Student: The target is a response regulator from Burkholderiales, possibly just one domain of it: MISSILVVDDSKSSRKINLAMVRELTGENVTCLEADSGEVALDILGSQRVDVVLLDLTMPGISGFDVLAQMRSKHLHGRVIVVSADIQRLAKERVASLGATGFIEKPIKIEALRAMLTQLGAIHE

The starting design is a 79-residue minibinder: SRIPREAVEAIIEEIESDPDIDIERLRRHAEELGQFPAFRESYREFMREARRLGRRVRFRRLPRRERRRLRRLLRRLEQ

Computed backbone of the complex, before any changes:
């Protein structure tokens, strides 16, 4: 059962929009967490169990690629949905090779996010 | 106090604090927020204004009047 989702994005606007979509889709059933950097995200992922991560790729310092790589190398729990404003073929292949469960291109279509969260068991009809 | 209101407030803060804000990023934000039914009319106004201003001129180079108008449209999403 999915009980927690972490939203990672260094842009406050993007992060709050993503949280709004997650809360709209999951309601009160899922705990929503947020991180404004890859560093904060990895701290959270190392200190508690997070079931789903909605992860922006382009962040200063530790990027979303780096977060994925470190989650794999450190065996951190969490299924990752990558969110990016420009999903180039090479970037998509790279995040898939690092273990991302899915990809969503910005602007996020709420029904695409719904479909992925339903597939992961975070939403029930 | 609802999450969409916080998202709108964050967008306004971004416009006010970022001298190089990209109008395309604002359009993406507005498209995402427009999917919440309560904000649909404000979304249409925001998209019209963003289209009128955005493709050819970076936001910070717009006249002060145009920047203020865009901020007002975004704040309507809070209501």
């Amino acid at each position: 059962m999915i009980s927690s989702i972490l939203v990672v994005d260094d842009s406050k606007s993007s992060r709050k929009i993503n949280l709004a979509m997650v809360r709209e889709l999951t309601g009160e059933n899922v705990t929503c967490l947020e991180a404004d950097s890859g560093e904060v995200a990895l701290d959270i992922l190392g200190s508690q169990r997070v079931d789903v991560v909605l992860l922006d790729l382009t962040m200063p310092g530790i990027s979303g690629f780096d977060v994925l790589a470190q989650m794999r190398s450190k065996h951190l729990h969490g299924r990752v949905i990558v969110v990016s404003a420009d999903i180039q073929r090479l970037a998509k292949e790279r995040v898939a090779s690092l273990g991302a469960t899915g990809f969503i291109e910005k602007p996020i279509k709420i029904e695409a996010l719904r479909a992925m969260l339903t597939q992961l068991g975070a939403i029930h009809e | 106090s609802r999450i969409p209101r916080e998202a709108v407030e964050a967008i306004i803060e971004e416009i006010e604090s970022d001298p190089d804000i990209d109008i395309e990023r604002l359009r993406r934000h507005a498209e995402e927020l427009g999917q919440f039914p309560a904000f649909r009319e404000s979304y249409r106004e925001f998209m019209r204004e963003a289209r009128r201003l955005g493709r050819r001129v970076r936001f910070r180079r717009l006249p002060r009047r145009e920047r203020r108008r865009l901020r007002r449209l975004l704040r309507r999403l809070e209501q």

How does it sit on the target?

Tutor: Every complex here is modelled, so structures and outcomes alike are predictions, not measurements. On the binder's first helix, Ala7 lies against target Lys16 and Ile17, and Ala10 against target Lys12. Binder Glu13 forms a salt bridge with that lysine, while Glu14 and the backbone of Ala10 and Ile11 hydrogen-bond to target Ser13.

On the second helix, binder His29, Glu32 and Leu33 gather around target Ile17, and Arg28 and Glu31 rest on target Pro107. Binder Glu32 and Gln35 hydrogen-bond to the target backbone at Ile108. Just beyond, binder Phe36 covers target Ala20, Met21 and Glu24.

Student: The first trial is p.Arg28Trp + p.Glu32Trp. Which is predicted to bind more tightly, this variant or the starting design?

Tutor: The starting design, which remains the current lead. Binder Arg28 lies against target Lys106 and Pro107, whereas Trp28 only grazes the proline. Binder Trp32 reaches target Ile17, Ala20 and Met21 but gives up Pro107 and Ile108, including the backbone hydrogen bond. The bulky rings seem to suit this target loop poorly, though their separate effects are unknown.

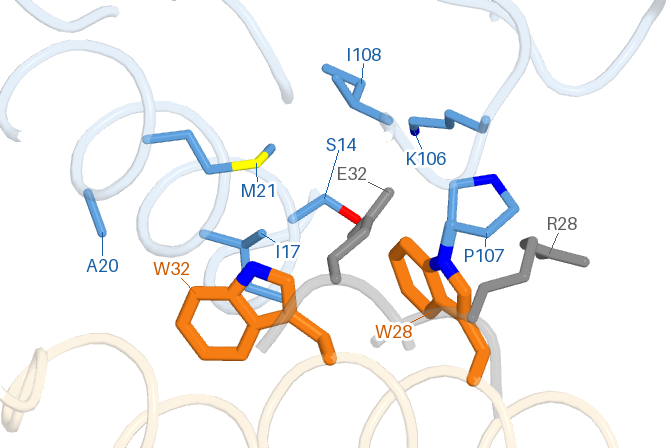
The replacements p.Arg28Trp + p.Glu32Trp, with old side chains in gray, new ones in orange, and target residues including Ile17, Met21 and Pro107 in blue. These views use one predicted model apiece and draw its polar contacts as dashes; only those that persist from model to model count as bonds in the text.

Student: Verdict on p.Ile15Leu?

Tutor: Predicted to be neutral, so it is not kept. Neither side chain at this first-helix position makes steady contact with the target. Binder His29 loses touch with target Ser14, at no apparent cost.

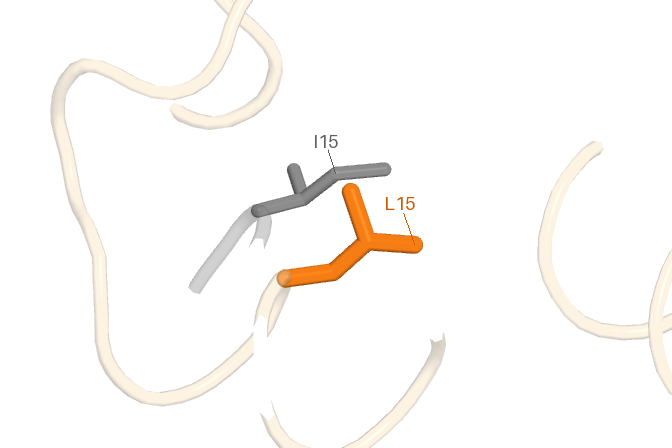
The replacement p.Ile15Leu, with no target residue close enough to draw.

Student: What's the verdict on p.Glu13Asp + p.Glu32Lys?

Tutor: Unfavourable, with much weaker predicted binding. The variant cannot be placed reliably on the target, so its contacts are unknown. The shorter aspartate might struggle to reach target Lys12, and lysine cannot accept a backbone hydrogen bond from target Ile108 as glutamate can. Either or both could matter.

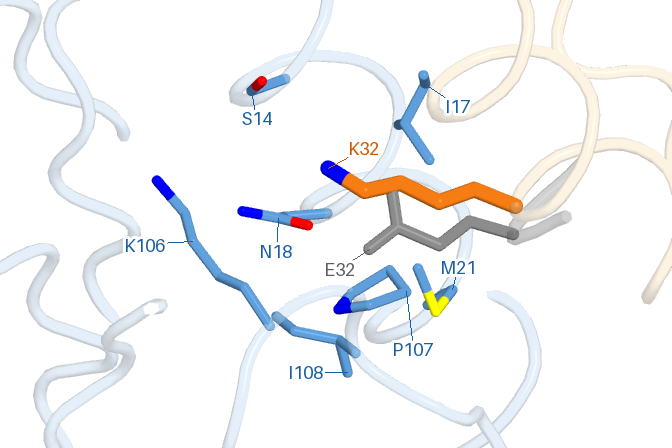
The replacement p.Glu32Lys, with target residues including Ile17, Met21, Lys106 and Ile108.

Student: Is p.Glu32Leu expected to enhance or reduce affinity?

Tutor: It is expected to reduce it greatly. Again no dependable pose emerges, but here a single replacement is responsible. Leucine might seem a natural partner for target Ile17 and Met21, yet its side chain cannot hydrogen-bond. I infer that the polar tip of binder Glu32 supplies something hydrophobic contact alone does not.

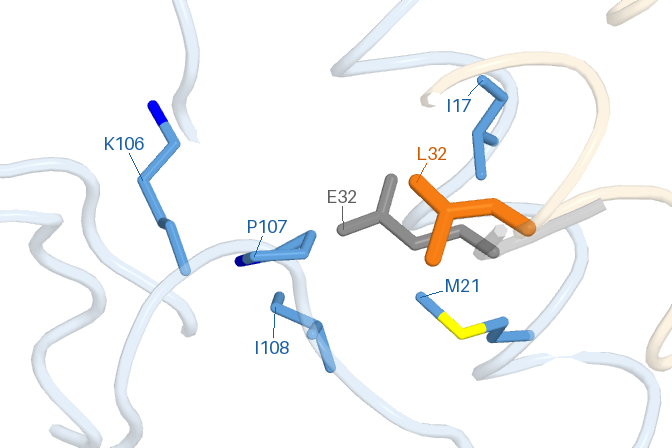
The replacement p.Glu32Leu, with target Ile17, Met21, Lys106, Pro107 and Ile108.

Student: Weaker or stronger: the binder with p.Glu14Ser + p.Arg28Ile?

Tutor: Weaker, as modelled. Binder Ser14, probably too short, loses the hydrogen bond that Glu14 makes to target Ser13. Binder Ile28 keeps target Pro107 but loses Lys106. New hydrogen bonds from binder Arg25 to target Ser11 and binder His29 to target Ser13 apparently do not compensate. The loss cannot be assigned to either replacement alone.

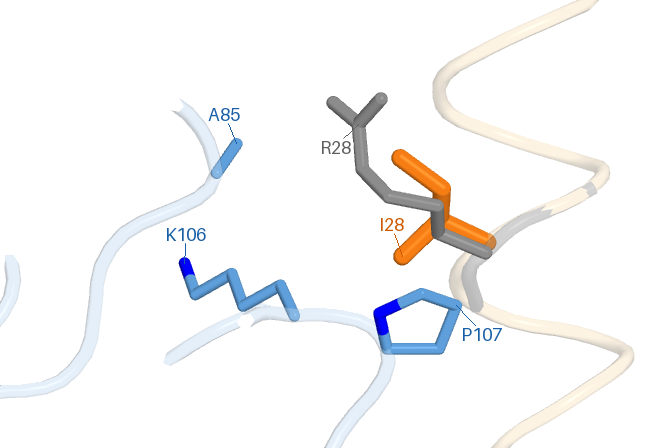
The replacement p.Arg28Ile, with target Ala85, Lys106 and Pro107.

Student: Does p.Ala10Met strengthen predicted binding?

Tutor: No, predicted binding gets far weaker, and the binder's placement becomes uncertain. Binder Ala10 sits against target Lys12 with its backbone bonded to target Ser13. Such a close approach probably leaves too little room for methionine.

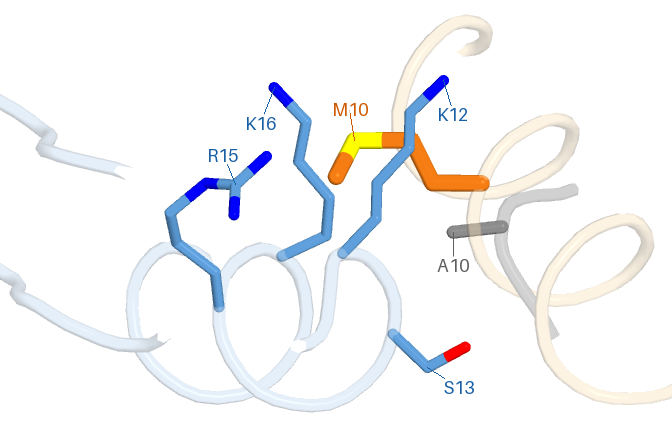
The p.Ala10Met variant laid onto the earlier design's pose, with target Lys12, Ser13, Arg15 and Lys16.

Student: Compare the p.Ser17Thr variant with the current lead: which is predicted to bind more tightly?

Tutor: The variant, which becomes the current lead. Binder residue 17 has no steady target contact in either form. Elsewhere, binder Arg25 gains a hydrogen bond to target Ser11, while Arg28 loses target Lys106 and His29 loses target Ser14. These mixed shifts do not clearly explain the gain.

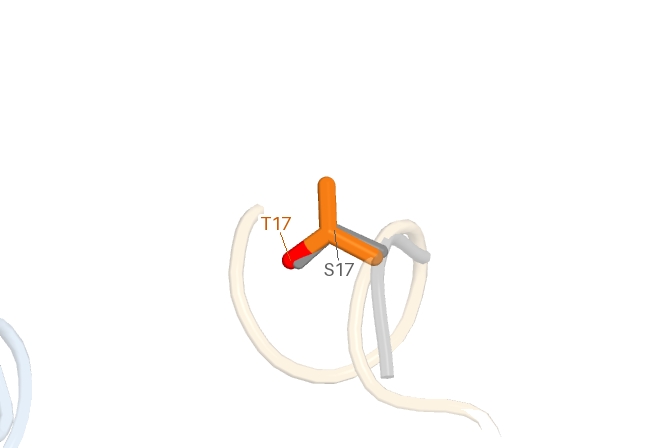
The replacement p.Ser17Thr, with no target residue near enough to show.

Student: Verdict on p.His29Tyr?

Tutor: Predicted to be beneficial, and it is carried forward. Like histidine, binder Tyr29 lies against target Ser13 and Ile17. Its larger ring may cover that surface better, although the partners are unchanged. Farther away, binder Arg2 gains a salt bridge with target Glu28, while binder Ile3 leaves target Ala20 and binder Arg25 loses its bond to target Ser11.

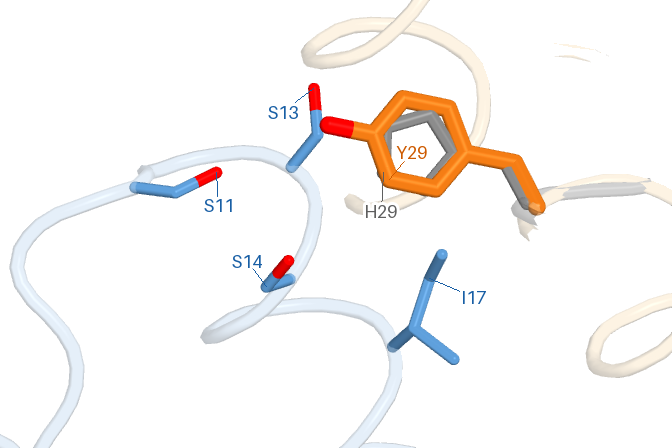
The replacement p.His29Tyr, with target Ser11, Ser13, Ser14 and Ile17.

Student: What's the verdict on p.Arg60Ser?

Tutor: Neutral, with predicted binding essentially unchanged. This binder loop position has no lasting contact with the target as either arginine or serine. The current lead keeps Arg60.

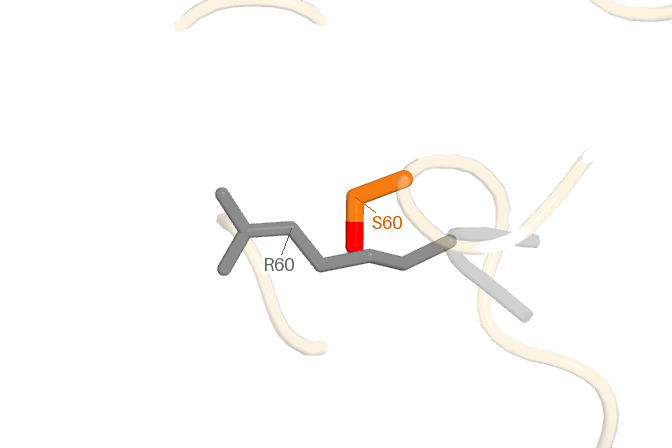
The replacement p.Arg60Ser, with no target residue within drawing range.

Student: Is p.Glu14Gln + p.Tyr29Gln expected to enhance or reduce affinity?

Tutor: It is expected to reduce it sharply, so neither is kept. Both new glutamines hydrogen-bond to target Ser13, and binder Gln29 still touches target Ile17. However, binder Glu6 loses a salt bridge with target Lys16, and binder Ala10 loses its backbone bond to target Ser13. A flexible amide may be a poor substitute for a broad ring, but this trial alone cannot separate the replacements.

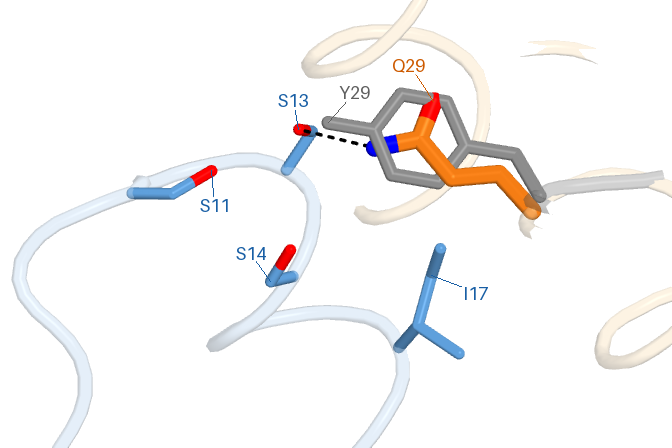
The replacement p.Tyr29Gln, with target Ser11, Ser13, Ser14 and Ile17.

Student: Weaker or stronger: the binder with p.Ile3Gly + p.Asp22Thr?

Tutor: Stronger, by prediction, and both join the current lead. Binder Ile3 has no steady target contact at this stage, whereas Gly3 brushes target Ala20 and its neighbour Pro4 settles onto that alanine. Binder residue 22, in a loop, stays out of the interface. Removing the isoleucine side chain may let the helix start sit closer, though neither replacement is isolated. The gain comes despite lost salt bridges from binder Arg2 and Glu6 to target Glu28 and Lys16, respectively.

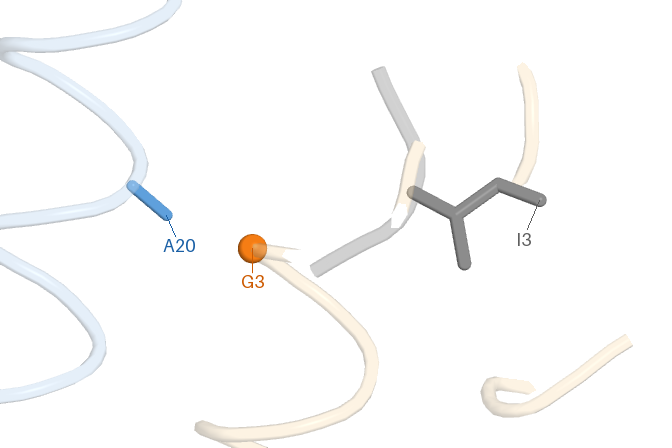
The replacement p.Ile3Gly, with the old binder laid onto the new pose beside target Ala20.

Student: Does p.Glu32Thr strengthen predicted binding?

Tutor: No, predicted binding gets weaker, so Glu32 stays. Binder Thr32 still touches target Ile17 and Met21, but loses Pro107 and Ile108 along with the backbone hydrogen bond. Binder Glu31 also comes off target Pro107, and Leu33 off target Ile17. Polarity alone seems insufficient: glutamate's length probably lets it span from the target's helix to its loop.

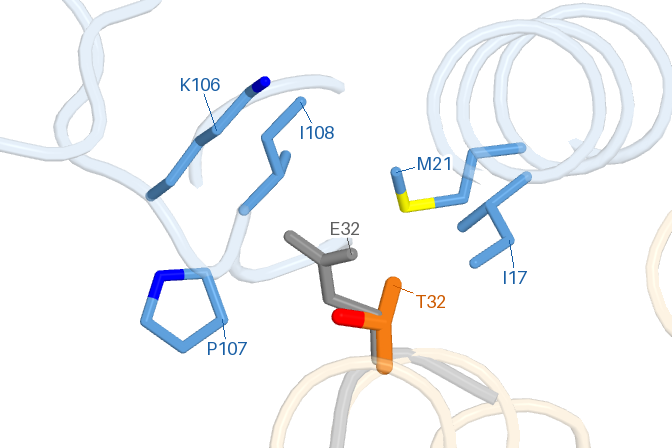
The replacement p.Glu32Thr, with target Ile17, Met21, Lys106, Pro107 and Ile108.

Student: Compare p.Glu6Gln + p.Arg28Tyr + p.Leu33Met + p.Gln35Arg with the current lead: which is predicted to bind more tightly?

Tutor: The current lead, by a wide margin. Binder Gln35 hydrogen-bonds to the backbone of target Ile108 and Ile110, whereas Arg35 loses those bonds and brings a positive charge near target Lys109. Binder Gln6 gives up the salt bridge that Glu6 now makes with target Arg23 and only skims target Lys16. Binder Tyr28 and Met33 retain contact with target Pro107 and Ile17, respectively. Arg35 is a plausible culprit, but all four change together.

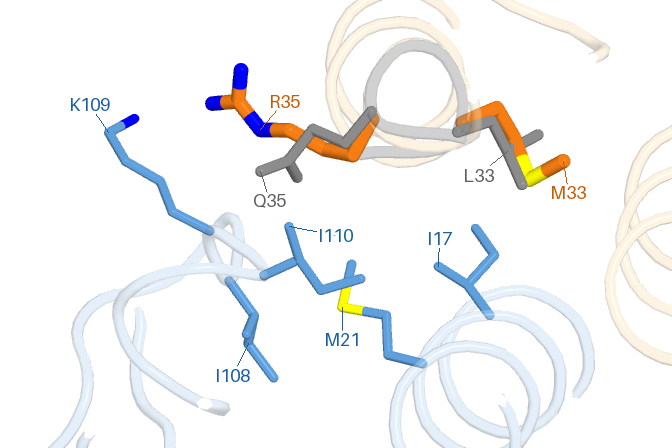
The replacements p.Leu33Met + p.Gln35Arg, with target Ile17, Met21, Ile108, Lys109 and Ile110.

Student: Verdict on p.Ala30Val?

Tutor: Neutral in the prediction, and not adopted. Although it lies on the binder's second helix, residue 30 makes no steady target contact either way. Neighbouring Tyr29 gains a hydrogen bond to target Ser11, so an added bond need not mean a better design.

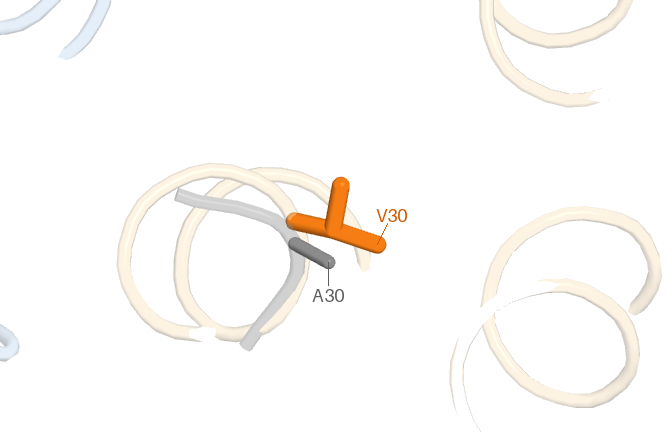
The replacement p.Ala30Val, with no target residue close enough to appear.

Student: What's the verdict on p.Glu14Gln alone?

Tutor: Neutral. Predicted binding is about the same, and Glu14 stays. Glutamine preserves the hydrogen bond to target Ser13, suggesting that the charge is dispensable. This also points to p.Tyr29Gln as the main cause of the earlier pair's large loss, although the current lead has changed a little since then.

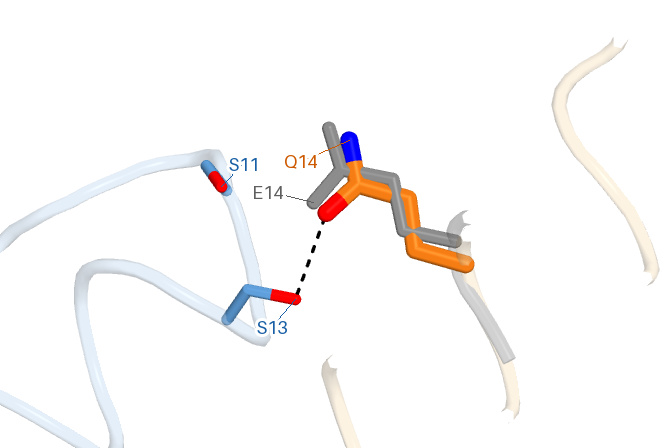
The replacement p.Glu14Gln, with target Ser11 and Ser13.

Student: Is p.Ile11Val + p.Ile15Leu + p.Met47Glu + p.Glu78Leu expected to enhance or reduce affinity?

Tutor: It is expected to enhance it, and all four are kept. Binder Ile11 makes a backbone hydrogen bond to target Ser13, whereas Val11 only lightly touches target Ser13 and Ile17. Binder positions 15, 47 and 78 have no steady target contact before or after. Binder Tyr29 gains a bond to target Ser11, and Ala10 loses some packing against target Ser13. The contacts do not explain the gain, since that tyrosine bond also appears in a neutral trial. No single replacement earns the credit, and p.Ile15Leu alone is neutral in the starting design.

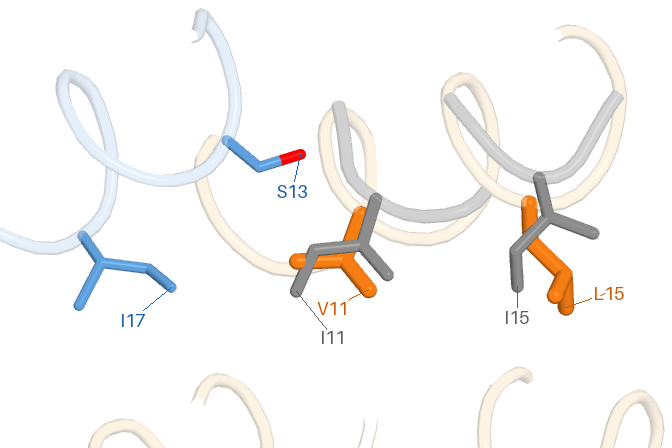
The replacements p.Ile11Val + p.Ile15Leu, with target Ser13 and Ile17.

Student: Which design comes out best overall?

Tutor: The one from that trial: SRGPREAVEAVIEELETDPDITIERLRRYAEELGQFPAFRESYREFEREARRLGRRVRFRRLPRRERRRLRRLLRRLLQ

It carries p.Ile3Gly + p.Ile11Val + p.Ile15Leu + p.Ser17Thr + p.Asp22Thr + p.His29Tyr + p.Met47Glu + p.Glu78Leu. It is predicted to bind far better than the starting design, and its interface is modelled with confidence.

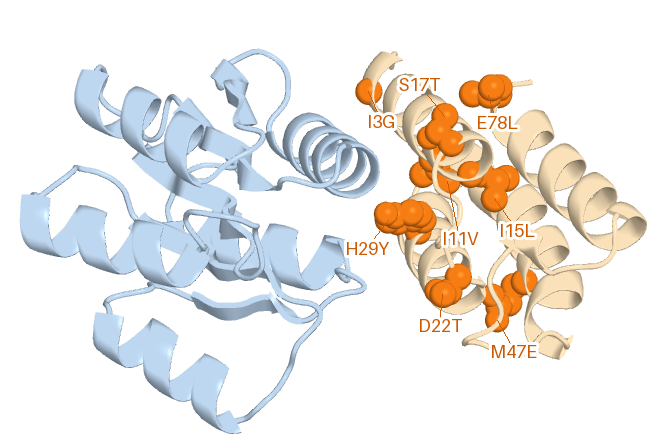
The whole final complex, with the target in pale blue, the binder in pale orange, and side chains that differ from the start as orange spheres.

Student: So what does this target want from a binder?

Tutor: The predictions favour packing around target Ile17, Ala20 and Met21, flanked by hydrogen bonds. On the binder's second helix, they favour an aromatic tyrosine at 29, over target Ser13 and Ile17, and glutamate at 32, long enough to bond to the backbone of target Ile108. Binder Gln35 bonds to the same stretch of backbone, and Arg28 lies along target Lys106 and Pro107, though neither is varied alone. Binder Leu33 and Phe36 add hydrophobic cover, and Glu31 pairs with target Lys109.

On the binder's first helix, they favour a small alanine at 10 and either glutamate or glutamine at 14 to reach target Ser13. Binder Pro4 and Ala7 provide close packing, and Glu13 pairs with target Lys12.

They argue against bulk at binder position 10, losing the ring at 29, and a short or purely hydrophobic side chain at 32. More tentatively, they also argue against placing a positive charge beside target Lys109.